Engineering a nanobody against an Asgard glutaredoxin family protein

The starting design was a nanobody of 124 residues, set against a glutaredoxin family protein from the Asgard group. Every structure and binding outcome described here was computed rather than measured. Residues are numbered sequentially along each chain, not by an antibody convention.

Target sequence: MHENLDFVKEDGEKNPCDIQVYALSTCGFCKRGLDFLRNNKITFRYIYVDQLKPDQRMKIKRDLRDKFEERLGFPFVVIDGGDKVLVGFTENKWKVAFLEA

Starting nanobody sequence: QVQLVESGGGLVQAGGSLRLSCAASRRASSIARMAWFRQAPGKEREFVAKIKLRRGTTTYGDSVKGRFTISRDNAEYLVYLQMDSLKPEDTAVYYCAAWRARLVGSDNEDPDYWGQGTQVTVSS

Co-folded model of the target and the binder:
């Protein structure tokens, strides 16, 4: 999703699913989510939406809201191109999503 | 808001083939998974086949594995069920079902949308 954006890829030892993280650079929960993936050596890609131009930021927020019909919150994680989503960082949900295959 | 419309049902002889189609409309881009279910008179609804639209990953019920094939046309938001080597016990109403993207941590696995169904009758 949004394949034209410059997502930052971080390679890990595990690649359980395709993980796209929409984050805010100033958000503590976003930092915890990204660190969770790093600490568990999971391959993912992320983008700081707050560092994009305002028009791009607004378009991304609208696209996520419209496609997933979910209340927008960060980090917003799109799994396998939109098969599943995670909204916000909750360690138990992230363990279930990424560690309990 | 999403409407699912099945087509392609009918009467077919045992050993024959039939192809069902399911078209999604309005907000179809919000659909993440599609499936076929069937229900014969006096029986519970049975899972037939499922496809994840992003990767094309498929899953089949044991009773149809090797005989039925689910496939997709993502550009048209269409899903097909190719049914080969049909048997009289395949006689049922076939329903298309769809899910939006799953919120991780949700326990609800029920489809978000159902079609009206299409009759398949396999005569001996």
């Amino acid at each position: 999703m949004h394949e034209n954006l410059d997502f930052v890829k971080e390679d890990g030892e595990k690649n359980p699913c395709d993980i796209q993280v929409y984050a805010l650079s100033t958000c503590g929960f976003c930092k915890r989510g990204l660190d969770f993936l790093r600490n568990n050596k999971i391959t993912f890609r992320y983008i700081y939406v707050d560092q994009l131009k305002p028009d791009q930021r607004m378009k991304i927020k609208r696209d996520l809201r419209d496609k997933f019909e979910e209340r927008l919150g960060f980090p917003f994680v799109v799994i396998d191109g939109g098969d599943k989503v995670l909204v916000g960082f909750t360690e138990n949900k992230w363990k279930v999503a990424f560690l309990e295959a | 808001q999403v409407q699912l419309v099945e087509s392609g049902g009918g009467l077919v002889q045992a050993g024959g083939s039939l192809r069902l189609s399911c078209a999604a409309s309005r907000r179809a881009s919000s659909i993440a998974r599609m499936a076929w279910f069937r229900q014969a008179p006096g029986k519970e609804r049975e899972f037939v086949a499922k496809i994840k639209l992003r990767r094309g990953t498929t899953t089949y019920g044991d009773s149809v594995k090797g005989r039925f094939t689910i496939s997709r046309d993502n550009a048209e938001y269409l899903v097909y069920l190719q049914m080969d080597s049909l048997k009289p016990e395949d006689t049922a109403v076939y329903y298309c079902a769809a899910w939006r993207a799953r919120l991780v941590g949700s326990d609800n696995e029920d489809p978000d949308y159902w079609g009206q169904g299409t009759q398949v009758t396999v005569s001996s």

All three of the binder's complementarity-determining regions (CDRs) met a largely acidic surface. In CDR1, Arg27 formed a salt bridge with target Glu69 and Arg33 with target Asp83, although Arg33 also lay near the like charge of target Lys84. In CDR2, Lys52 and Arg55 paired with target Asp83 and Asp80, respectively. In CDR3, Arg100 paired with target Glu69, Ala101 rested on target Phe68, and Arg102 and Val104 made backbone hydrogen bonds along the target strand containing Val85. Each step below was made on, and compared with, the best design so far, called the current lead.

Introduced into CDR1, Ser30Thr improved the predicted affinity. Serine had only grazed target Lys67 and Glu69, whereas threonine packed against Lys67, at the end of a helix. The added methyl group probably found useful contact with the hydrocarbon part of that lysine. This variant became the current lead.

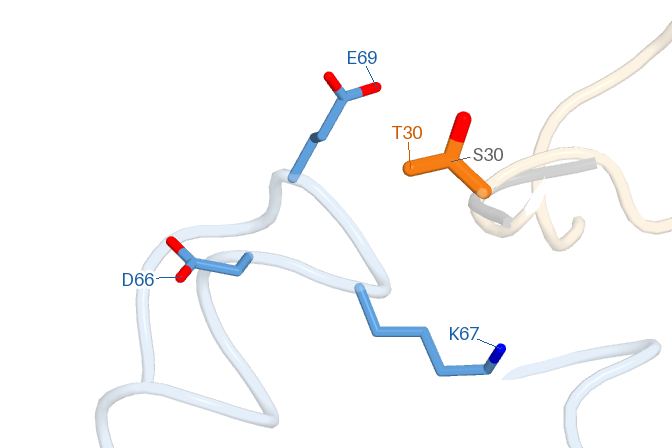
Ser30Thr beside target Asp66, Lys67 and Glu69, with the old side chain in gray, the new one in orange and target residues in blue. Each close-up shows one of several predicted models, with close polar atoms joined by dashes; the text follows the consensus of the predictions, so the two can differ.

Following Ala101Lys in CDR3, computed affinity fell sharply. Alanine had sat against target Phe68, but the lysine variant could not be placed on the target with confidence. There were thus no new contacts to examine, though a long, charged side chain plausibly fitted poorly where a methyl group had met an aromatic ring. Alanine was retained.

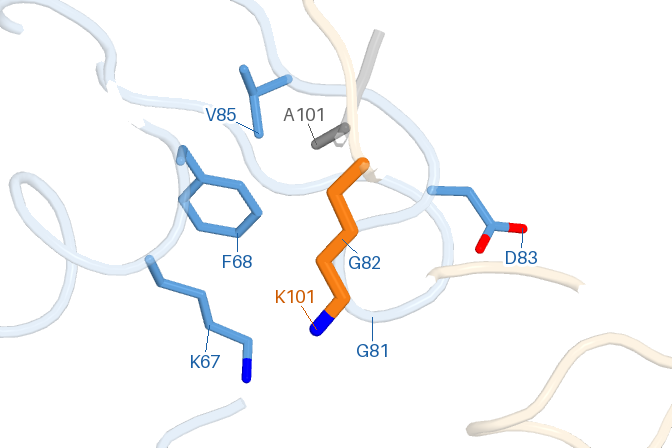
Ala101Lys with target Lys67, Phe68, Asp83 and Val85.

By the model's reckoning, the Ser29Tyr variant was a stronger binder than the current lead. This CDR1 position kept its backbone hydrogen bond to target Lys67, and the tyrosine also reached target Asp66, packing against it and hydrogen bonding to it. Binder Arg27 gained a salt bridge to the same aspartate. These gains apparently outweighed a lost contact between binder Leu103 and target Val85, and the substitution was carried forward.

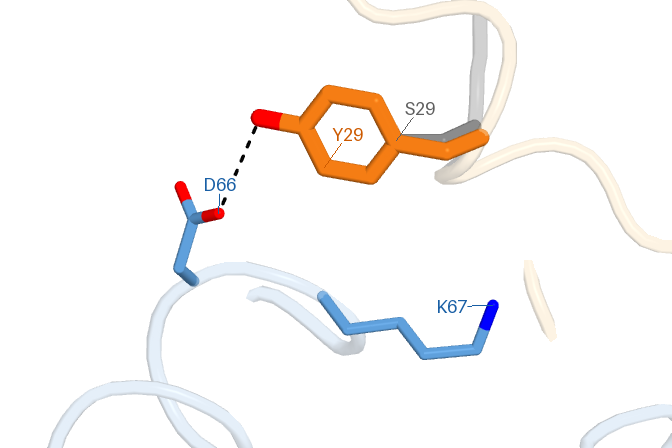
Ser29Tyr with target Asp66 and Lys67.

With Arg33Asn/Lys52His/Arg54Leu, the binder was predicted to grip the target much less well. Both salt bridges to target Asp83 disappeared, leaving a hydrogen bond from Asn33 and packing from His52. Leu54 still touched target Gly81 but lacked the arginine's hydrogen bond to its backbone. Removing so much positive charge opposite an acidic patch was a likely cause, although no single substitution could be blamed. The set was discarded.

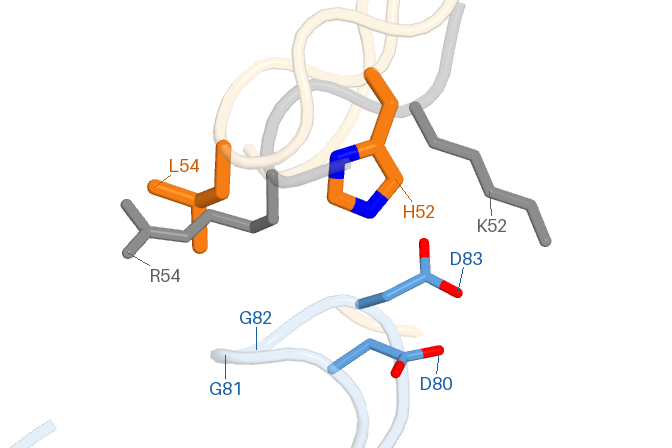
Arg54Leu and Lys52His with target Asp80, Gly81, Gly82 and Asp83.

Placed in CDR1, Ala32Met conserved the modelled affinity. Alanine had contacted only target Asp83, while the flexible methionine also spread over Lys67, Phe68 and Gly82. The broader packing may have been offset by losses elsewhere, including the backbone hydrogen bond from binder Tyr29 to target Lys67. The current lead was unchanged.

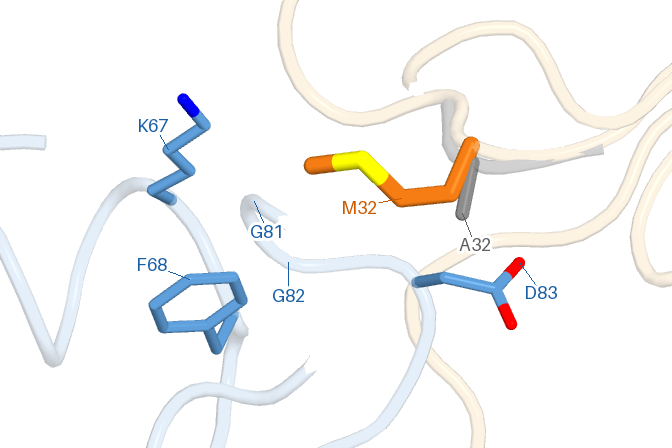
Ala32Met with target Lys67, Phe68, Gly82 and Asp83.

Predicted affinity after Arg54Leu/Arg55Val/Ala101Phe decreased steeply, and no reliable bound arrangement emerged. The substitutions removed the CDR2 arginines that had bonded to target Gly81 and Asp80, and put a large ring in place of the methyl group facing target Phe68. Lost polar bonds, crowding or both could have been responsible. None of the substitutions was kept.

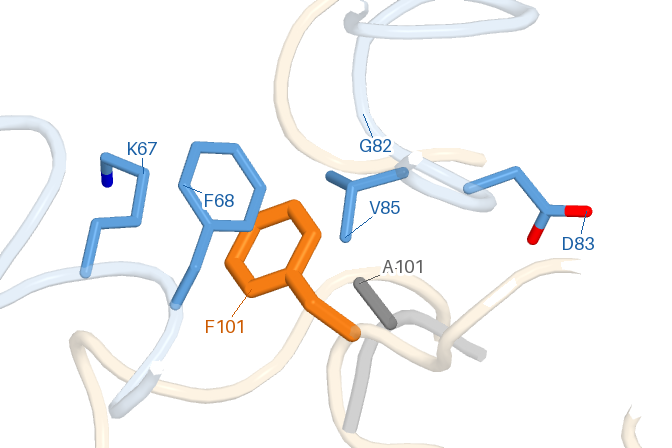
Ala101Phe with target Lys67, Phe68, Gly82, Asp83 and Val85.

The model judged the Lys52Arg variant about as good a binder as the current lead. Lysine had packed against target Asp83 and formed a salt bridge with it, but arginine, despite carrying the same charge, hardly reached it. That bridge therefore seemed dispensable, perhaps because binder Arg33 already engaged the aspartate. Lysine stayed.

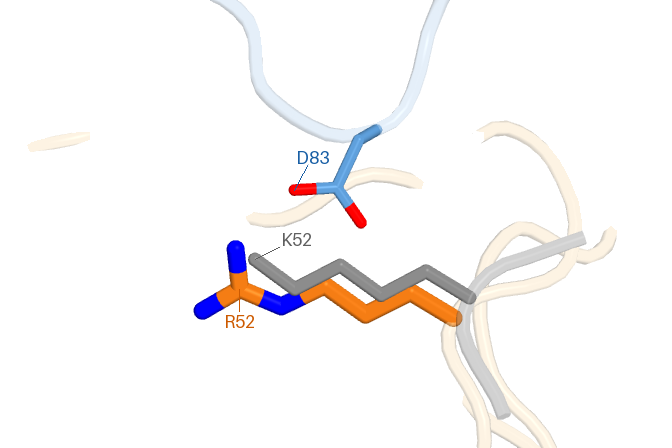
Lys52Arg with target Asp83.

Carrying Tyr29Arg/Lys52Tyr/Arg55Tyr, the binder was expected to hold the target far more weakly. Arg29 formed a salt bridge with target Asp66, but binder Arg27 lost its own. The CDR2 tyrosines packed against target Asp83 and Asp80 without the former salt bridges, and Tyr55 hydrogen bonded to target Asp18. New contacts, including a bridge from binder Arg54 to target Glu3, evidently did not compensate. The variant was dropped with the individual effects unresolved.

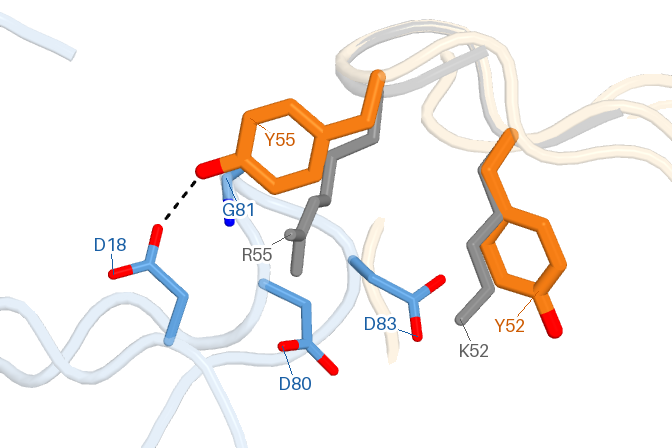
Arg55Tyr and Lys52Tyr with target Asp18, Asp80, Gly81 and Asp83, the old binder laid onto the new pose.

In CDR3, Arg100His severely compromised the computed affinity. Arginine had lain against Glu69, in a target loop, and formed a salt bridge with it. Histidine, shorter and mostly uncharged at neutral pH, scarcely made contact, and binder Arg54 also lost its hydrogen bond to target Gly81. Position 100 appeared to need reach and positive charge, and arginine was retained.

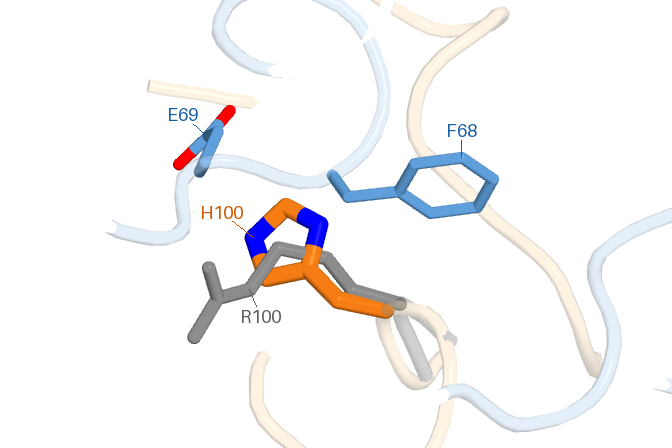
Arg100His with target Phe68 and Glu69.

Following Arg54Tyr in CDR2, predicted affinity was maintained. The arginine's hydrogen bond to the backbone of target Gly81 gave way to one with target Asp18, and the ring lay over Asp80 and Gly81. Glycine leaves the backbone exposed, which can suit a flat aromatic group. The exchange seemed roughly even, and the current lead stood.

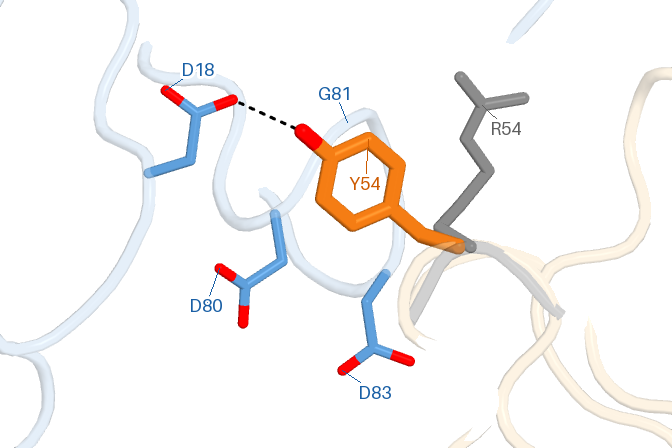
Arg54Tyr with target Asp18, Asp80, Gly81 and Asp83.

According to the model, the Arg102Met variant bound about as well as the current lead. Methionine lost the packing against target Lys84 but preserved the backbone hydrogen bonds to target Asp83 and Val85. This CDR3 residue probably contributed mainly through its main chain. The substitution was not adopted.

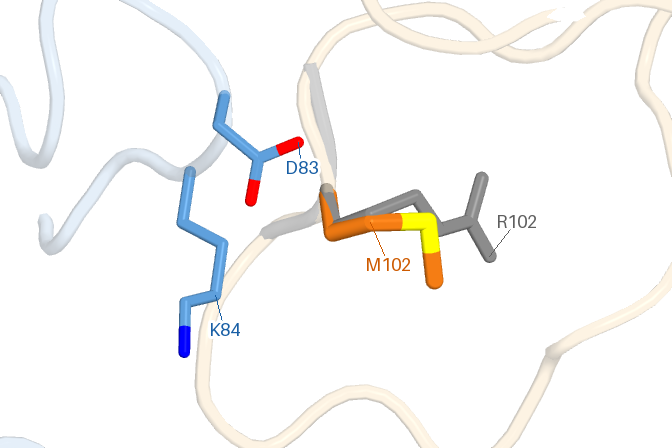
Arg102Met with target Asp83 and Lys84.

With Ala32Met/Arg54Tyr/Ser106Asp, the binder gripped the target better in the prediction. Met32 again extended from target Asp83 to Lys67, Phe68 and Gly82, while Tyr54 hydrogen bonded to target Asp18 and packed against Asp18, Asp80 and Gly81. Binder Val104 gained contact with target Val96, although Tyr29 lost its backbone bond to target Lys67. Neither serine nor aspartate at CDR3 position 106 touched the target consistently. Because the first two substitutions had been neutral singly and the third was not tested alone, the gain could be credited only to the combination, which became the current lead.

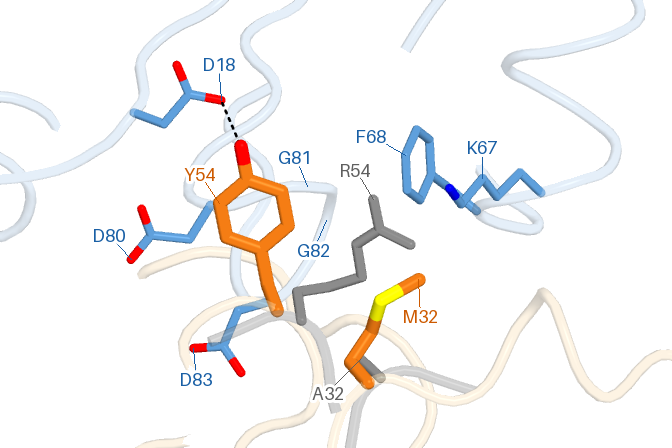
Arg54Tyr and Ala32Met with target Asp18, Lys67, Phe68, Asp80, Gly81, Gly82 and Asp83.

Introduced into CDR3, Leu103Val left the modelled affinity essentially unchanged. Valine packed against target Glu70 and Val85 as leucine had, though binder Val104 lost touch with target Val96. Either branched hydrophobic residue seemed sufficient, and leucine remained.

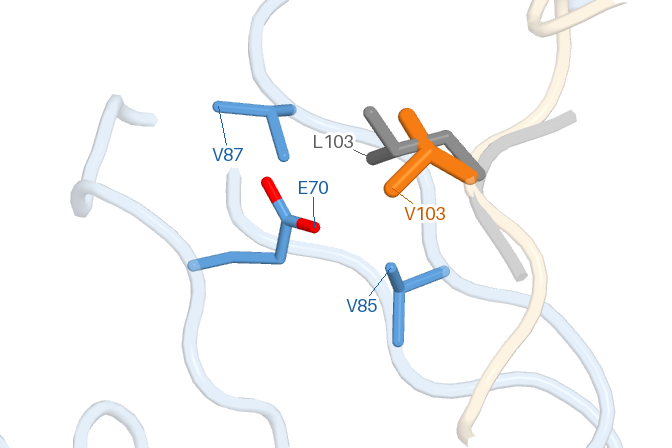
Leu103Val with target Glu70, Val85 and Val87.

Computed affinity following Ala101Leu decreased greatly. Unlike alanine, leucine did not rest on target Phe68, and instead contacted Lys67, Gly82 and Val85. Its neighbours rearranged, with binder Met32 leaving target Phe68 and Asp83, and binder Leu103 moving from target Glu70 to Phe68. Together with the lysine result and the variant containing Phe101, this suggested a site too tight for large side chains, even hydrophobic ones. Alanine was kept.

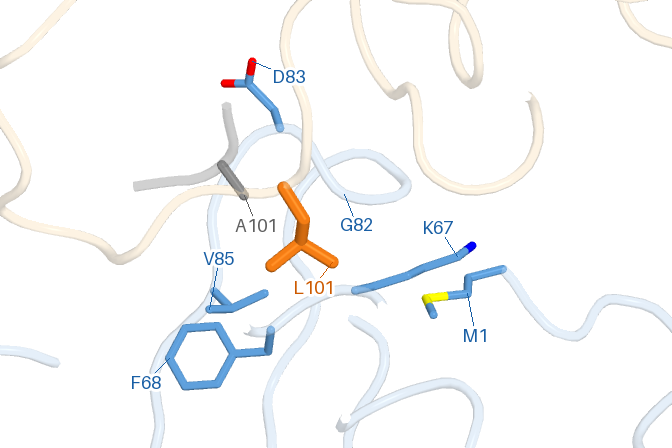
Ala101Leu with target Lys67, Phe68, Gly82, Asp83 and Val85.

By the model's estimate, the Lys52Thr/Tyr54Arg/Leu103Arg variant was a far weaker binder than the current lead. Thr52, like the lysine in this lead, only brushed target Asp83, and Arg54 lacked the tyrosine's contacts with target Asp18. Arg103 gained a salt bridge to target Glu70 but shifted from Val85 to Val87, while binder Val104 lost contact with target Lys93 and Val96. Disturbed CDR3 packing may have contributed, but the effects could not be separated, and the set was rejected.

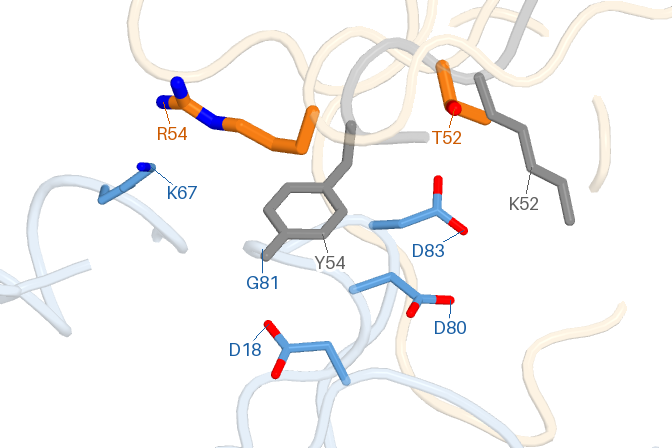
Tyr54Arg and Lys52Thr with target Asp18, Lys67, Asp80, Gly81 and Asp83.

With Arg33Trp in CDR1, the predicted grip was much worse. Tryptophan packed against target Asp83 but could not replace the salt bridge, and binder Met32 lost contact with that residue. Neither removing the like charge near target Lys84 nor a renewed bridge from binder Lys52 to Asp83 rescued the variant. The arginine's charge pairing seemed important, though the indole's bulk may also have hurt. Arg33 stayed.

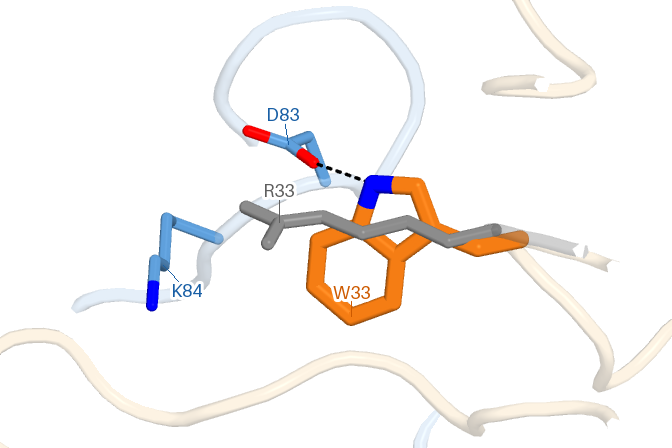
Arg33Trp with target Asp83 and Lys84.

Introduced into CDR1, Tyr29Leu gave a greatly reduced predicted affinity. Leucine regained the backbone hydrogen bond to target Lys67 but neither packed against nor bonded to target Asp66. Binder Arg27 also lost its salt bridges to target Asp66 and Glu69 and its hydrogen bond to the Asp66 backbone. Tyrosine therefore seemed both to engage the target and to help position Arg27, and it was retained.

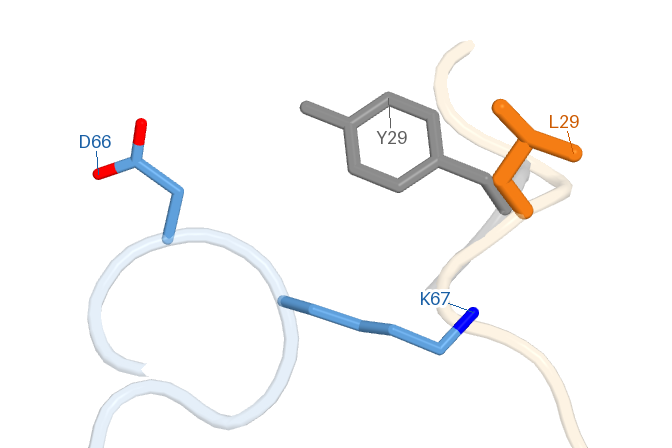
Tyr29Leu with target Asp66 and Lys67.

Modelled affinity following Thr30Ser/Lys52Ile/Tyr54Asp dropped markedly. Ser30 gave up the packing on target Lys67, while Ile52 settled against target Asp83. Asp54 kept contact only with target Gly81 and brought negative charge toward target Asp18 and Asp80. Binder Arg55 gained a bridge to Asp18, but the Arg27 bridge and Tyr29 hydrogen bond to target Asp66 were lost. Repulsion and the reversal of an earlier gain were plausible contributors, and the current lead was kept.

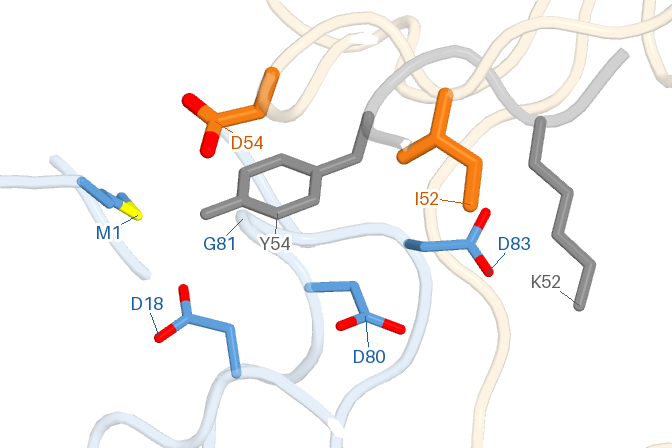
Tyr54Asp and Lys52Ile with target Asp18, Asp80, Gly81 and Asp83.

The best design overall thus carried Ser29Tyr/Ser30Thr/Ala32Met/Arg54Tyr/Ser106Asp. It was predicted to bind far better than the starting nanobody, with a confidently modelled interface.

Final nanobody sequence: QVQLVESGGGLVQAGGSLRLSCAASRRAYTIMRMAWFRQAPGKEREFVAKIKLYRGTTTYGDSVKGRFTISRDNAEYLVYLQMDSLKPEDTAVYYCAAWRARLVGDDNEDPDYWGQGTQVTVSS

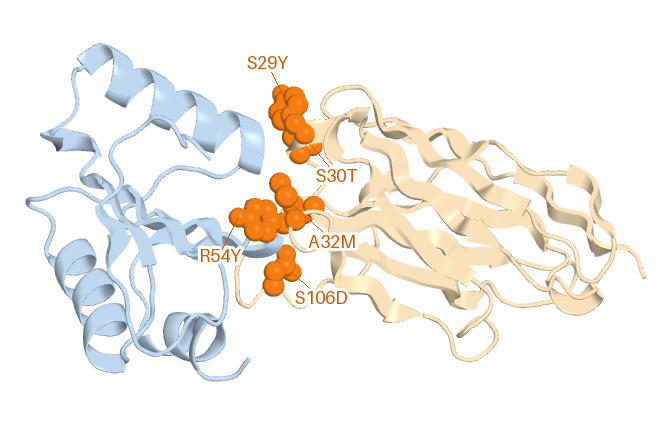
The whole final complex, with the target in pale blue, the binder in pale orange and the side chains that differ from the start as orange spheres.

Against this target, the predictions favored a binder that met the acidic surface with arginines, most clearly Arg33 opposite target Asp83 and Arg100 opposite target Glu69. Binder Arg27 and Arg55 added salt bridges, but neither was varied alone. Tyrosine was preferred at position 29, facing target Asp66, and threonine at position 30, against target Lys67. Met32, Tyr54 and Asp106 were favored as a group. In CDR3, the favored designs kept alanine at 101, backbone pairing with target Val85, a branched hydrophobic residue at 103 and the unvaried Val104 against the target's strand and helix. Positions 52 and 102 tolerated the single substitutions tried. The predictions argued against bulk at 101, against losing the charge at 33 or 100 or the tyrosine at 29, and, less certainly, against stripping several positive charges from the interface or placing an acid at 54.